The target was the UPF0310 protein Ani05nite_74300.

Target sequence: MRHWLGVVCRDHVRRGTGLGIAQLGHGKRDGLARLAAGDWLVYYSPRTSLRGGEPLQACTAIGQVADDEIWQADEGDFRPWRRRVRYVDGAAETPIKSLALDLTAAPGWGQQLRRGLVPLSEHDFTVIHGAMLAPVPAS

Starting minibinder sequence: QDDEDEYWKELERLYRRFLAEMYRKRAAAGLSGDASNSDEGRELREMRAAGELSFLSDDEYWRIMNELSLQ

Predicted starting complex, target first:
Amino acid sequence: MRHWLGVVCRDHVRRGTGLGIAQLGHGKRDGLARLAAGDWLVYYSPRTSLRGGEPLQACTAIGQVADDEIWQADEGDFRPWRRRVRYVDGAAETPIKSLALDLTAAPGWGQQLRRGLVPLSEHDFTVIHGAMLAPVPAS
Amino acid sequence: QDDEDEYWKELERLYRRFLAEMYRKRAAAGLSGDASNSDEGRELREMRAAGELSFLSDDEYWRIMNELSLQ
Repeated sequence: MRHWLGVVCRDHVRRGTGLGIAQLGHGKRDGLARLAAGDWLVYYSPRTSLRGGEPLQACTAIGQVADDEIWQADEGDFRPWRRRVRYVDGAAETPIKSLALDLTAAPGWGQQLRRGLVPLSEHDFTVIHGAMLAPVPAS
Repeated sequence: QDDEDEYWKELERLYRRFLAEMYRKRAAAGLSGDASNSDEGRELREMRAAGELSFLSDDEYWRIMNELSLQ
């Protein structure tokens, strides 16, 4: 069982989680084909939106790959590859810089995320999972 | 400095540049009003095929297509 970080803006995350799918790695197949049923997927959103968004830099969703199927969608002008994901309801949106991650401790970490889908270490996943699934305290 | 944030700000700027060119072409063709999401997707693909989006790298083009998807 492996762990993955998908990189898209929050408005895309909200649309994808609403449909129960993952469409990552710029819509290409190669990254998604590396995922297996039961693997964990964390979404990281650098911004709220491409269209006039603001910096966010937060983990915005988390789920598990639901099965081994990978298929190509047809949106007419775009034919992205997709996987089914069973998303955790109510996962807390978590600023990535509030977490002690090996990923963000590395110089130039943001450039590695330009690939759009990258592996997470077990350590980093455990930190993210704990933060996103923790009960939200009253403020 | 956060290289990640600069990358995404530049991507948004390039997307806005595409929109400006698209709306200029629509106005020249006598079209008014906002383009639909499907109009944007079509124009993005067609303008790229015509070599009119040379300011976008291939990765930037596909990232934009993916970010706008699921509409």

All structures and binding outcomes described here came from a prediction model, not from measurements.

## Variant 1: W8->Y

W8, in the binder's first helix, rested against the target's C9, P46 and R47. With tyrosine in its place, the variant was predicted to bind worse than the starting design, which remained the current lead. Y8 still touched the target's P46 and R47 but traded C9 for V7. The smaller ring probably filled this spot less well.

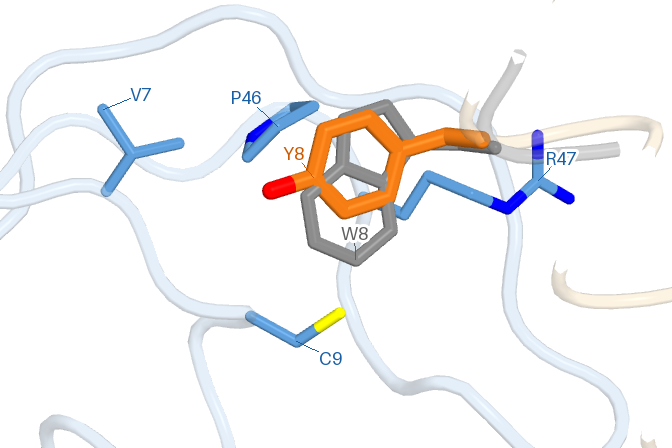
W8->Y, with the old side chain in gray, the new one in orange, and target residues V7, C9, P46 and R47 in blue. Throughout, dashed lines are the polar contacts of just the one model drawn; the text counts only contacts that most of the models share.

## Variant 2: L11->F

One helical turn along, the binder's L11 leaned on the target's L50. Phenylalanine here made predicted binding far worse, and the binder could no longer be placed reliably. Both side chains are hydrophobic, so the trouble may have been the ring's bulk and rigidity.

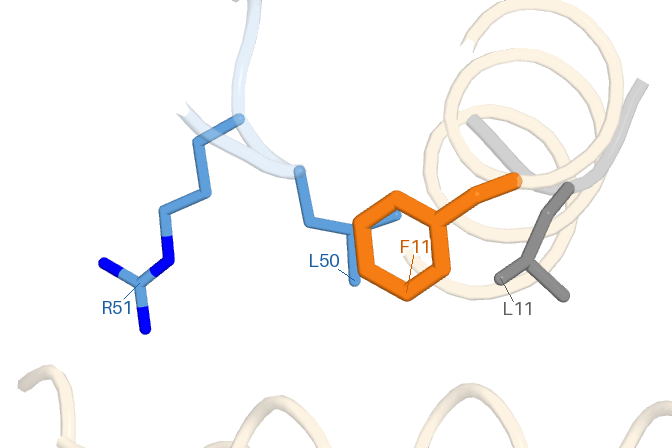
L11->F near target L50 and R51, with the variant overlaid on the earlier pose.

## Variant 3: K9->R

K9, also in the first helix, only grazed the target's R47. The arginine variant was predicted to bind about as well as the current lead and was not kept. R9 put a positive charge close to that of target R47, and the salt bridge from binder D2 to target K97 disappeared, apparently at little net cost.

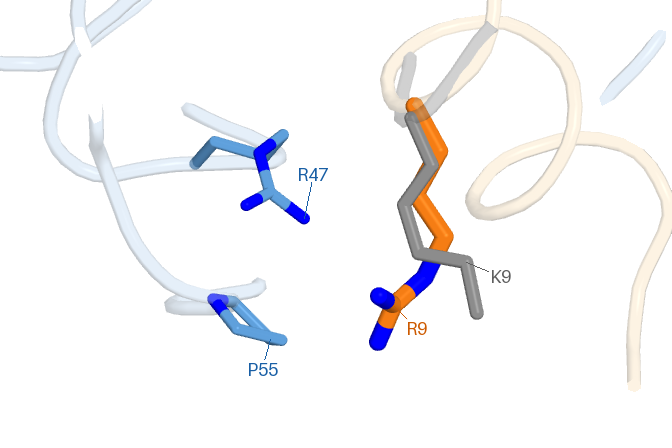
K9->R with target R47 and P55.

## Variant 4: S69->Y

In the binder's tail, S69 hydrogen bonded to the target's Q23 and E75, touched F78, and bonded to R15 through its backbone. A tyrosine at this position was predicted to bind far worse. Y69 lay against target E75 and F78 but made none of those hydrogen bonds, suggesting that the site suited a small side chain with its hydroxyl close to the backbone.

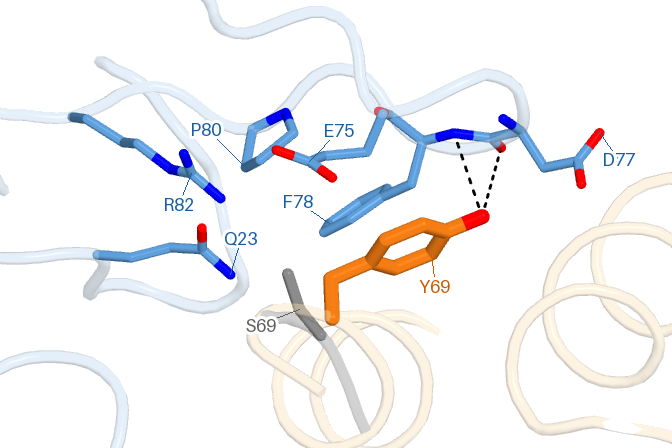
S69->Y among target residues including Q23, E75 and F78.

## Variant 5: E67->D

E67, in the third helix, nestled against the target's V8, C9 and L50. It hydrogen bonded to the backbone of C9 and, through its own backbone, to target R15. Shortening it to aspartate left predicted binding far worse, with no dependable binding position. Since the charge stayed the same, glutamate's extra reach probably mattered.

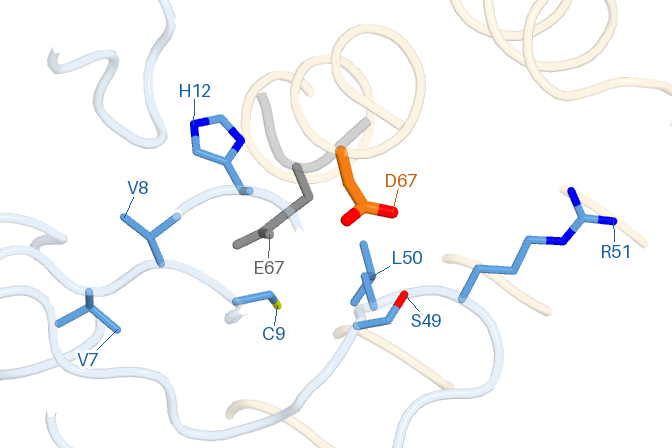
E67->D with target residues including V8, C9, H12 and L50.

## Variant 6: Y7->L/R16->I

Both changes fell in the first helix, where Y7 lay against the target's R114 and R16 just brushed the target's G52. The pair was predicted to bind far worse, and no convincing complex emerged. Losing an aromatic ring beside an arginine is a plausible cause, but neither change was tested alone.

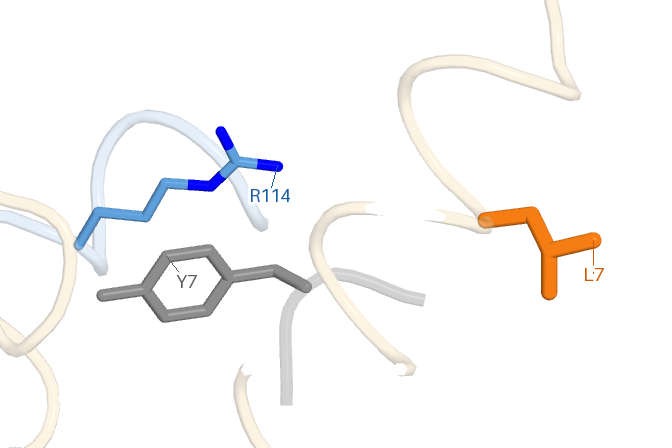
Y7->L beside target R114, with the variant overlaid on the earlier pose.

## Variant 7: G41->R

G41, in the second helix, had no side chain to offer and made only glancing contact with the target's D77. With arginine there, the design was predicted to bind far better and became the current lead. R41 formed a salt bridge with the target's E75. A long, positive side chain likely suited this acidic loop, and replacing a flexible glycine may also have steadied the helix.

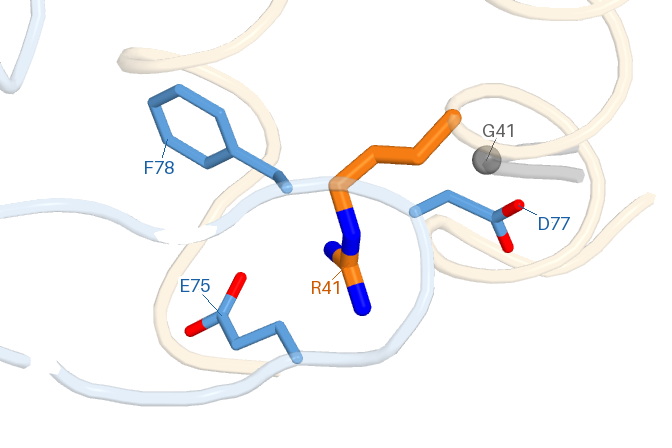
G41->R with target E75, D77 and F78.

## Variant 8: E4->Q/E67->I

This variant replaced two glutamates in the lead carrying R41. In the first helix, E4 hydrogen bonded to the target's Y44 and Q57 and touched W109 and G110, while E67 in the third bonded to the backbone of target C9. Predicted binding was worse. Q4 retained only the G110 contact, and I67 still touched target C9 and L50 but lacked the bond to C9. Lost hydrogen bonds at either site could have been responsible.

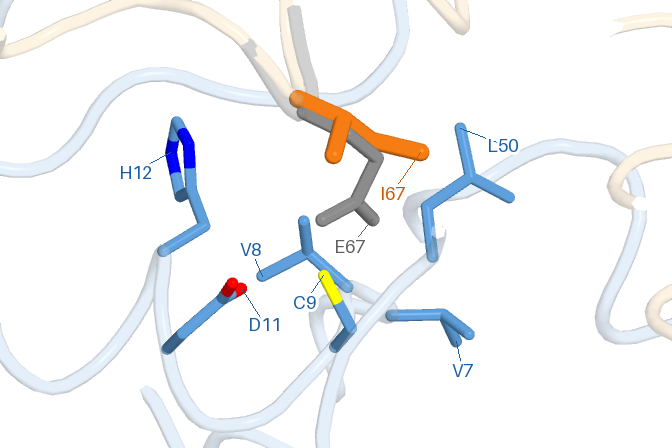
E67->I with target residues including V8, C9, D11 and L50.

## Variant 9: E4->V

Here the binder's E4, the hydrogen bond partner of target Y44 and Q57, was changed alone. The valine variant was predicted to bind worse. V4 settled against the target's Y44, P46, W109, G110 and L113, but both hydrogen bonds were gone, as was the salt bridge from binder D2 to target K97. Broader hydrophobic contact apparently could not replace those polar interactions.

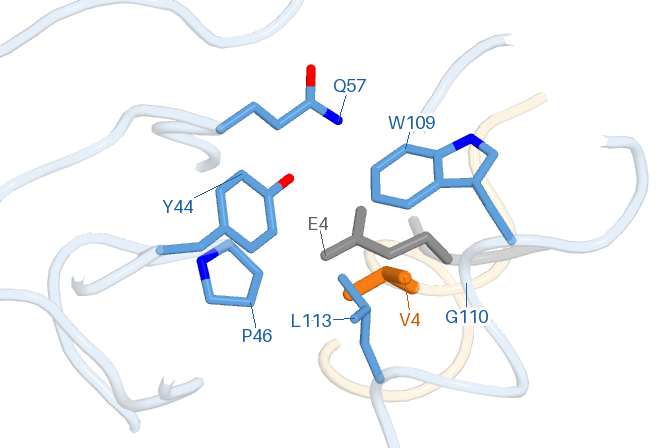
E4->V among target Y44, P46, Q57, W109, G110 and L113.

## Variant 10: E4->V/N66->H

The same valine was next paired with a change in the third helix. There N66 hydrogen bonded to the side chain and backbone of target Q23, bonded to H12 through its own backbone, and touched H26 and F78. Together the changes were predicted to bind worse than the current lead. H66 kept most of these contacts but lost the bond to the Q23 side chain. Because valine alone had already hurt, histidine's share was unclear.

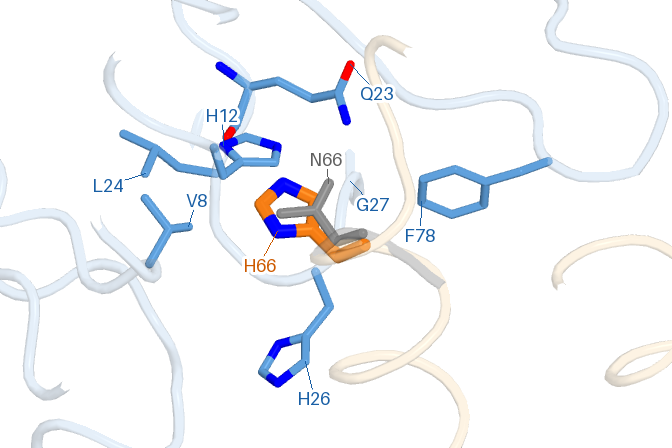
N66->H with target residues including H12, Q23, H26 and F78.

## Variant 11: N37->D/L70->F

N37 in the second helix hydrogen bonded to the target's R51, while L70 in the tail sat against the target's H12, R15, L19 and I21. Changing both gave worse predicted binding. D37 did form a salt bridge with target R51, and F70 also reached target G16, Q23 and R82, but binder R41 lost its bridge to target E75. That loss may have outweighed the gains, though it could not be traced to either change.

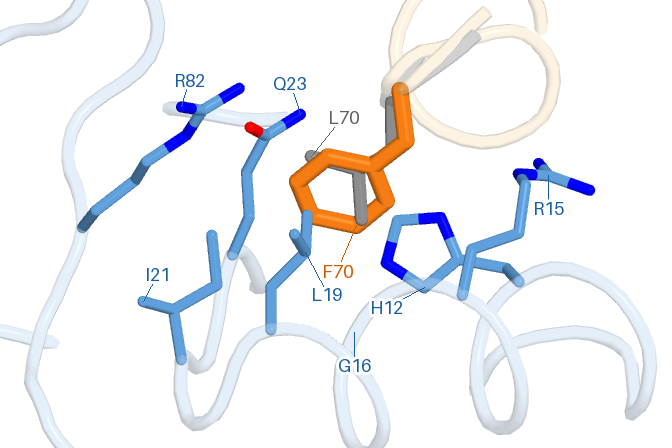
L70->F among target residues including H12, R15, L19, I21 and R82.

## Variant 12: S38->A/Q71->I

S38 in the second helix skimmed the target's D77, and Q71, the binder's last residue, rested on the target's R15. Predicted binding was essentially unchanged with alanine and isoleucine, and the current lead stayed. A38 made no lasting target contact, while I71 touched R15 as before. Neither original polar group seemed to contribute much.

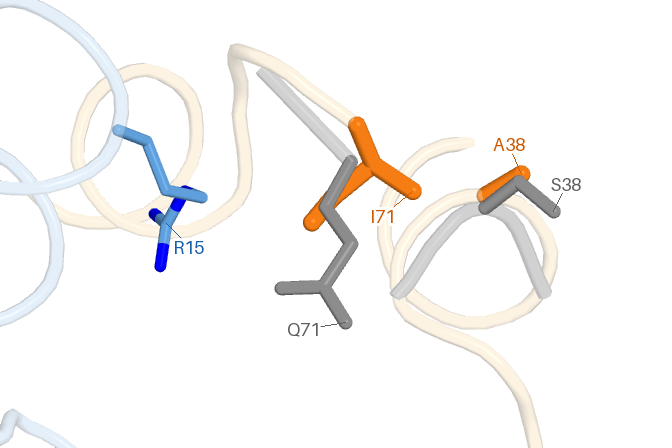
Q71->I and S38->A, shown with target R15.

## Variant 13: N66->F

This change put phenylalanine in place of the binder's N66, which hydrogen bonded to target Q23 beside H26 and F78. The variant was predicted to bind worse. F66 spread across the target's V8, H12, Q23, L24, H26 and F78 but made neither bond to Q23, and binder Y15 and N37 lost their bonds to target R51. As at position 4, well-placed polar atoms seemed worth more than added surface.

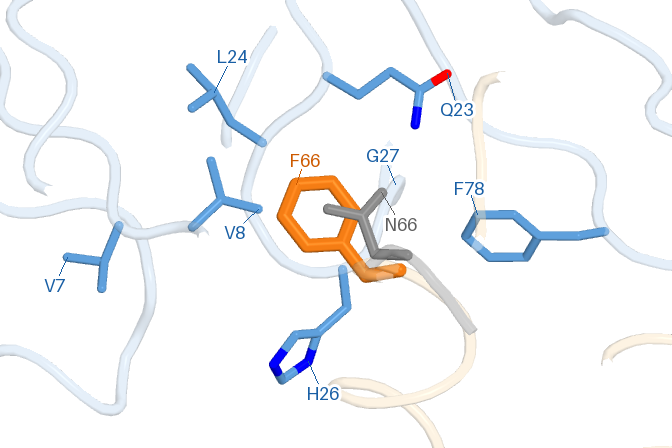
N66->F with target residues including V8, Q23, L24, H26 and F78.

## Variant 14: Y7->F/E12->V

In the first helix, Y7 lay against the target's R114, and E12 formed a salt bridge with the target's R47. This pair of changes was predicted to bind better, and both joined R41 in the current lead.

F7 preserved the contact with R114, and V12 rested on R47 without the salt bridge. Nearby, binder D3 gained contact with target G110 and a hydrogen bond to the backbone of target Q111. The helix may have seated itself more favorably, but neither change could be credited separately.

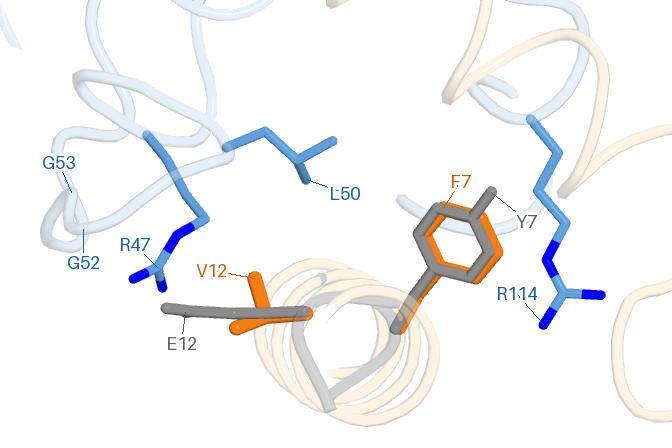
E12->V and Y7->F with target R47, L50, G52, G53 and R114.

## Variant 15: L70->K

The binder's L70 still occupied the patch formed by target H12, R15, L19 and I21, with its backbone bonded to target E75. Lysine made predicted binding far worse and left the binder's position uncertain. A positive charge was probably unwelcome between hydrophobic side chains and an arginine.

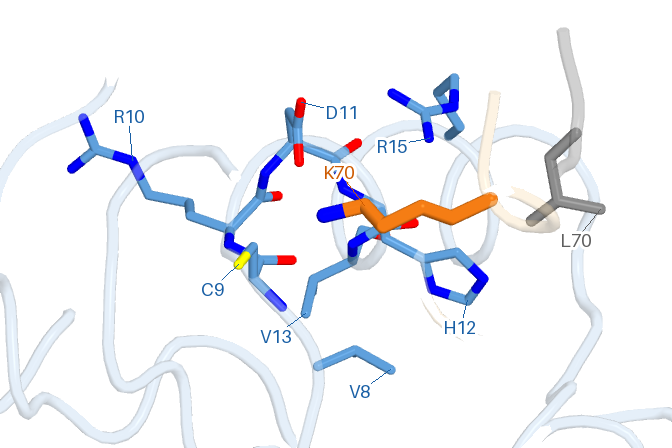
L70->K overlaid on the earlier pose, with target residues including D11, H12 and R15.

## Variant 16: Y15->R/L70->E

Glutamate replaced the same tail leucine, and arginine replaced Y15, a first-helix residue that touched target L50 and hydrogen bonded to target R51. The result was predicted to bind far worse, with no trustworthy arrangement of the two proteins. This fit the idea that position 70 disfavored either charge, although repulsion between the new arginine and target R51 could also have contributed.

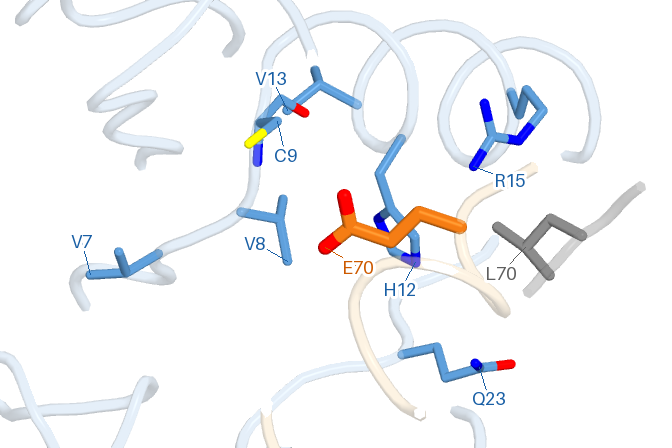
L70->E overlaid on the earlier pose, with target residues including H12, R15 and Q23.

## Variant 17: D2->P

Just ahead of the first helix, D2 formed a salt bridge with the target's K97. With proline there, predicted binding was far worse. P2 had no stable target contact, and its neighbor D3 let go of target G108 and G110. Variant 3 had lost the same salt bridge with little effect, so proline's rigid backbone may have done additional harm by repositioning the start of the helix.

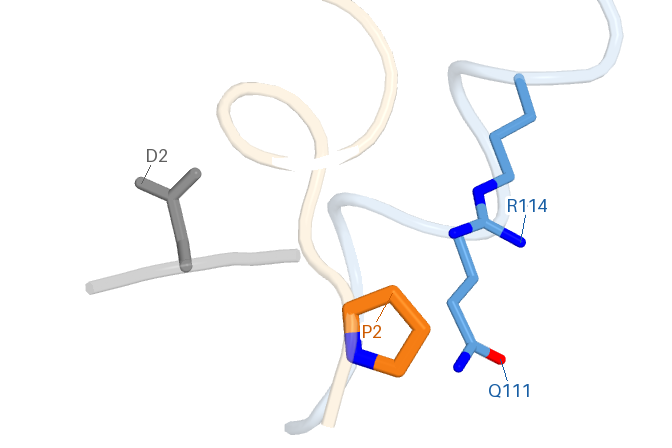
D2->P with target Q111 and R114, with the old binder overlaid on the new pose.

## Variant 18: S38->K

Lysine was tried at S38, the second-helix residue at the fringe of the target's D77. The variant was predicted to bind about the same and was not carried forward. K38 found no consistent partner despite the acidic loop nearby. Unlike position 41, this site seemed poorly placed to use a positive charge.

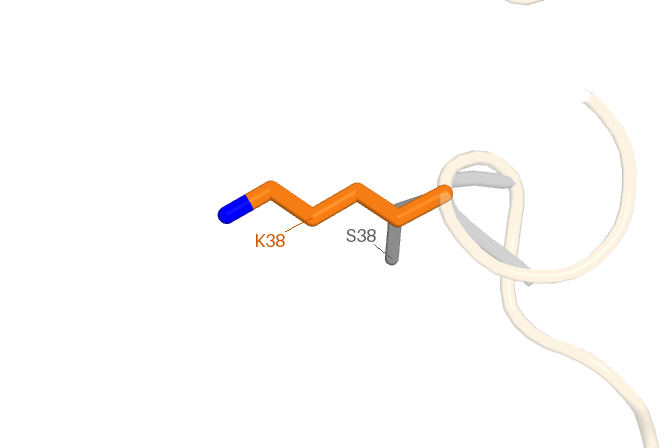
S38->K, with no target residue close enough to be drawn.

## Variant 19: K9->R

The change from variant 3 returned in the current lead, where K9 had no regular contact with the target. This time it was predicted to bind worse. R9 made no regular contact either, yet binder D2 lost its bridge to target K97 and binder D3 lost its hold on target G110. The contacts at position 9 did not explain this, but the two variants showed that one change could fare differently in different backgrounds.

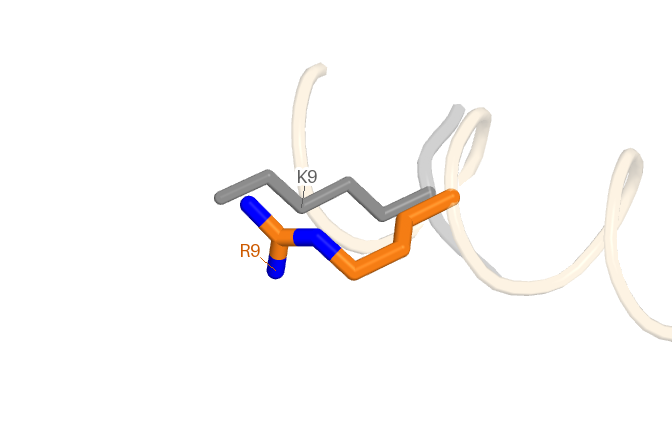
K9->R, with no target residue near enough to appear.

## The final design

The best design was variant 14, which carried Y7->F/E12->V/G41->R. It was predicted to bind far better than the starting design, and its interface was modelled with confidence.

Final sequence: QDDEDEFWKELVRLYRRFLAEMYRKRAAAGLSGDASNSDERRELREMRAAGELSFLSDDEYWRIMNELSLQ

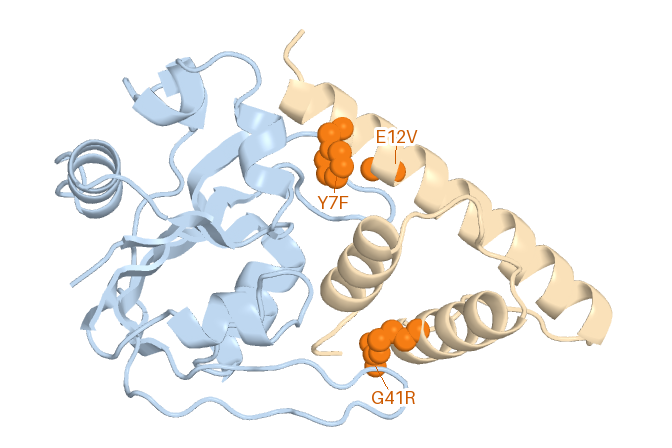
The final complex, with the target in pale blue, the binder in pale orange, and the side chains from Y7->F/E12->V/G41->R as orange spheres.

## What this target wants from a binder

The predictions favored positive side chains that could reach the target's acidic loop. Binder R41, paired with target E75, was the only single change to improve predicted binding, and it sat alongside the existing bridge from binder R45 to target D77.

They also favored precise polar contacts near both ends of the binder: D2 at target K97, E4 at Y44 and Q57, N66 at Q23, E67 at the backbone of C9, and a small S69 at Q23 and E75. Among hydrophobic positions, the preferred residues were tryptophan at 8, against target C9, P46 and R47, and leucine at 11 and 70, against target L50 and the L19 and I21 patch respectively. Phenylalanine at 7 and valine at 12 were favored as a pair, while positions 38 and 71 tolerated the changes tried.

The predictions argued against a charge at binder position 70, a bulky ring at 11 or 69, a shorter acid at 67, and proline at 2. They also discouraged trading the hydrogen bonds at 4 and 66 for hydrophobic contact, even when the new side chain touched more of the target.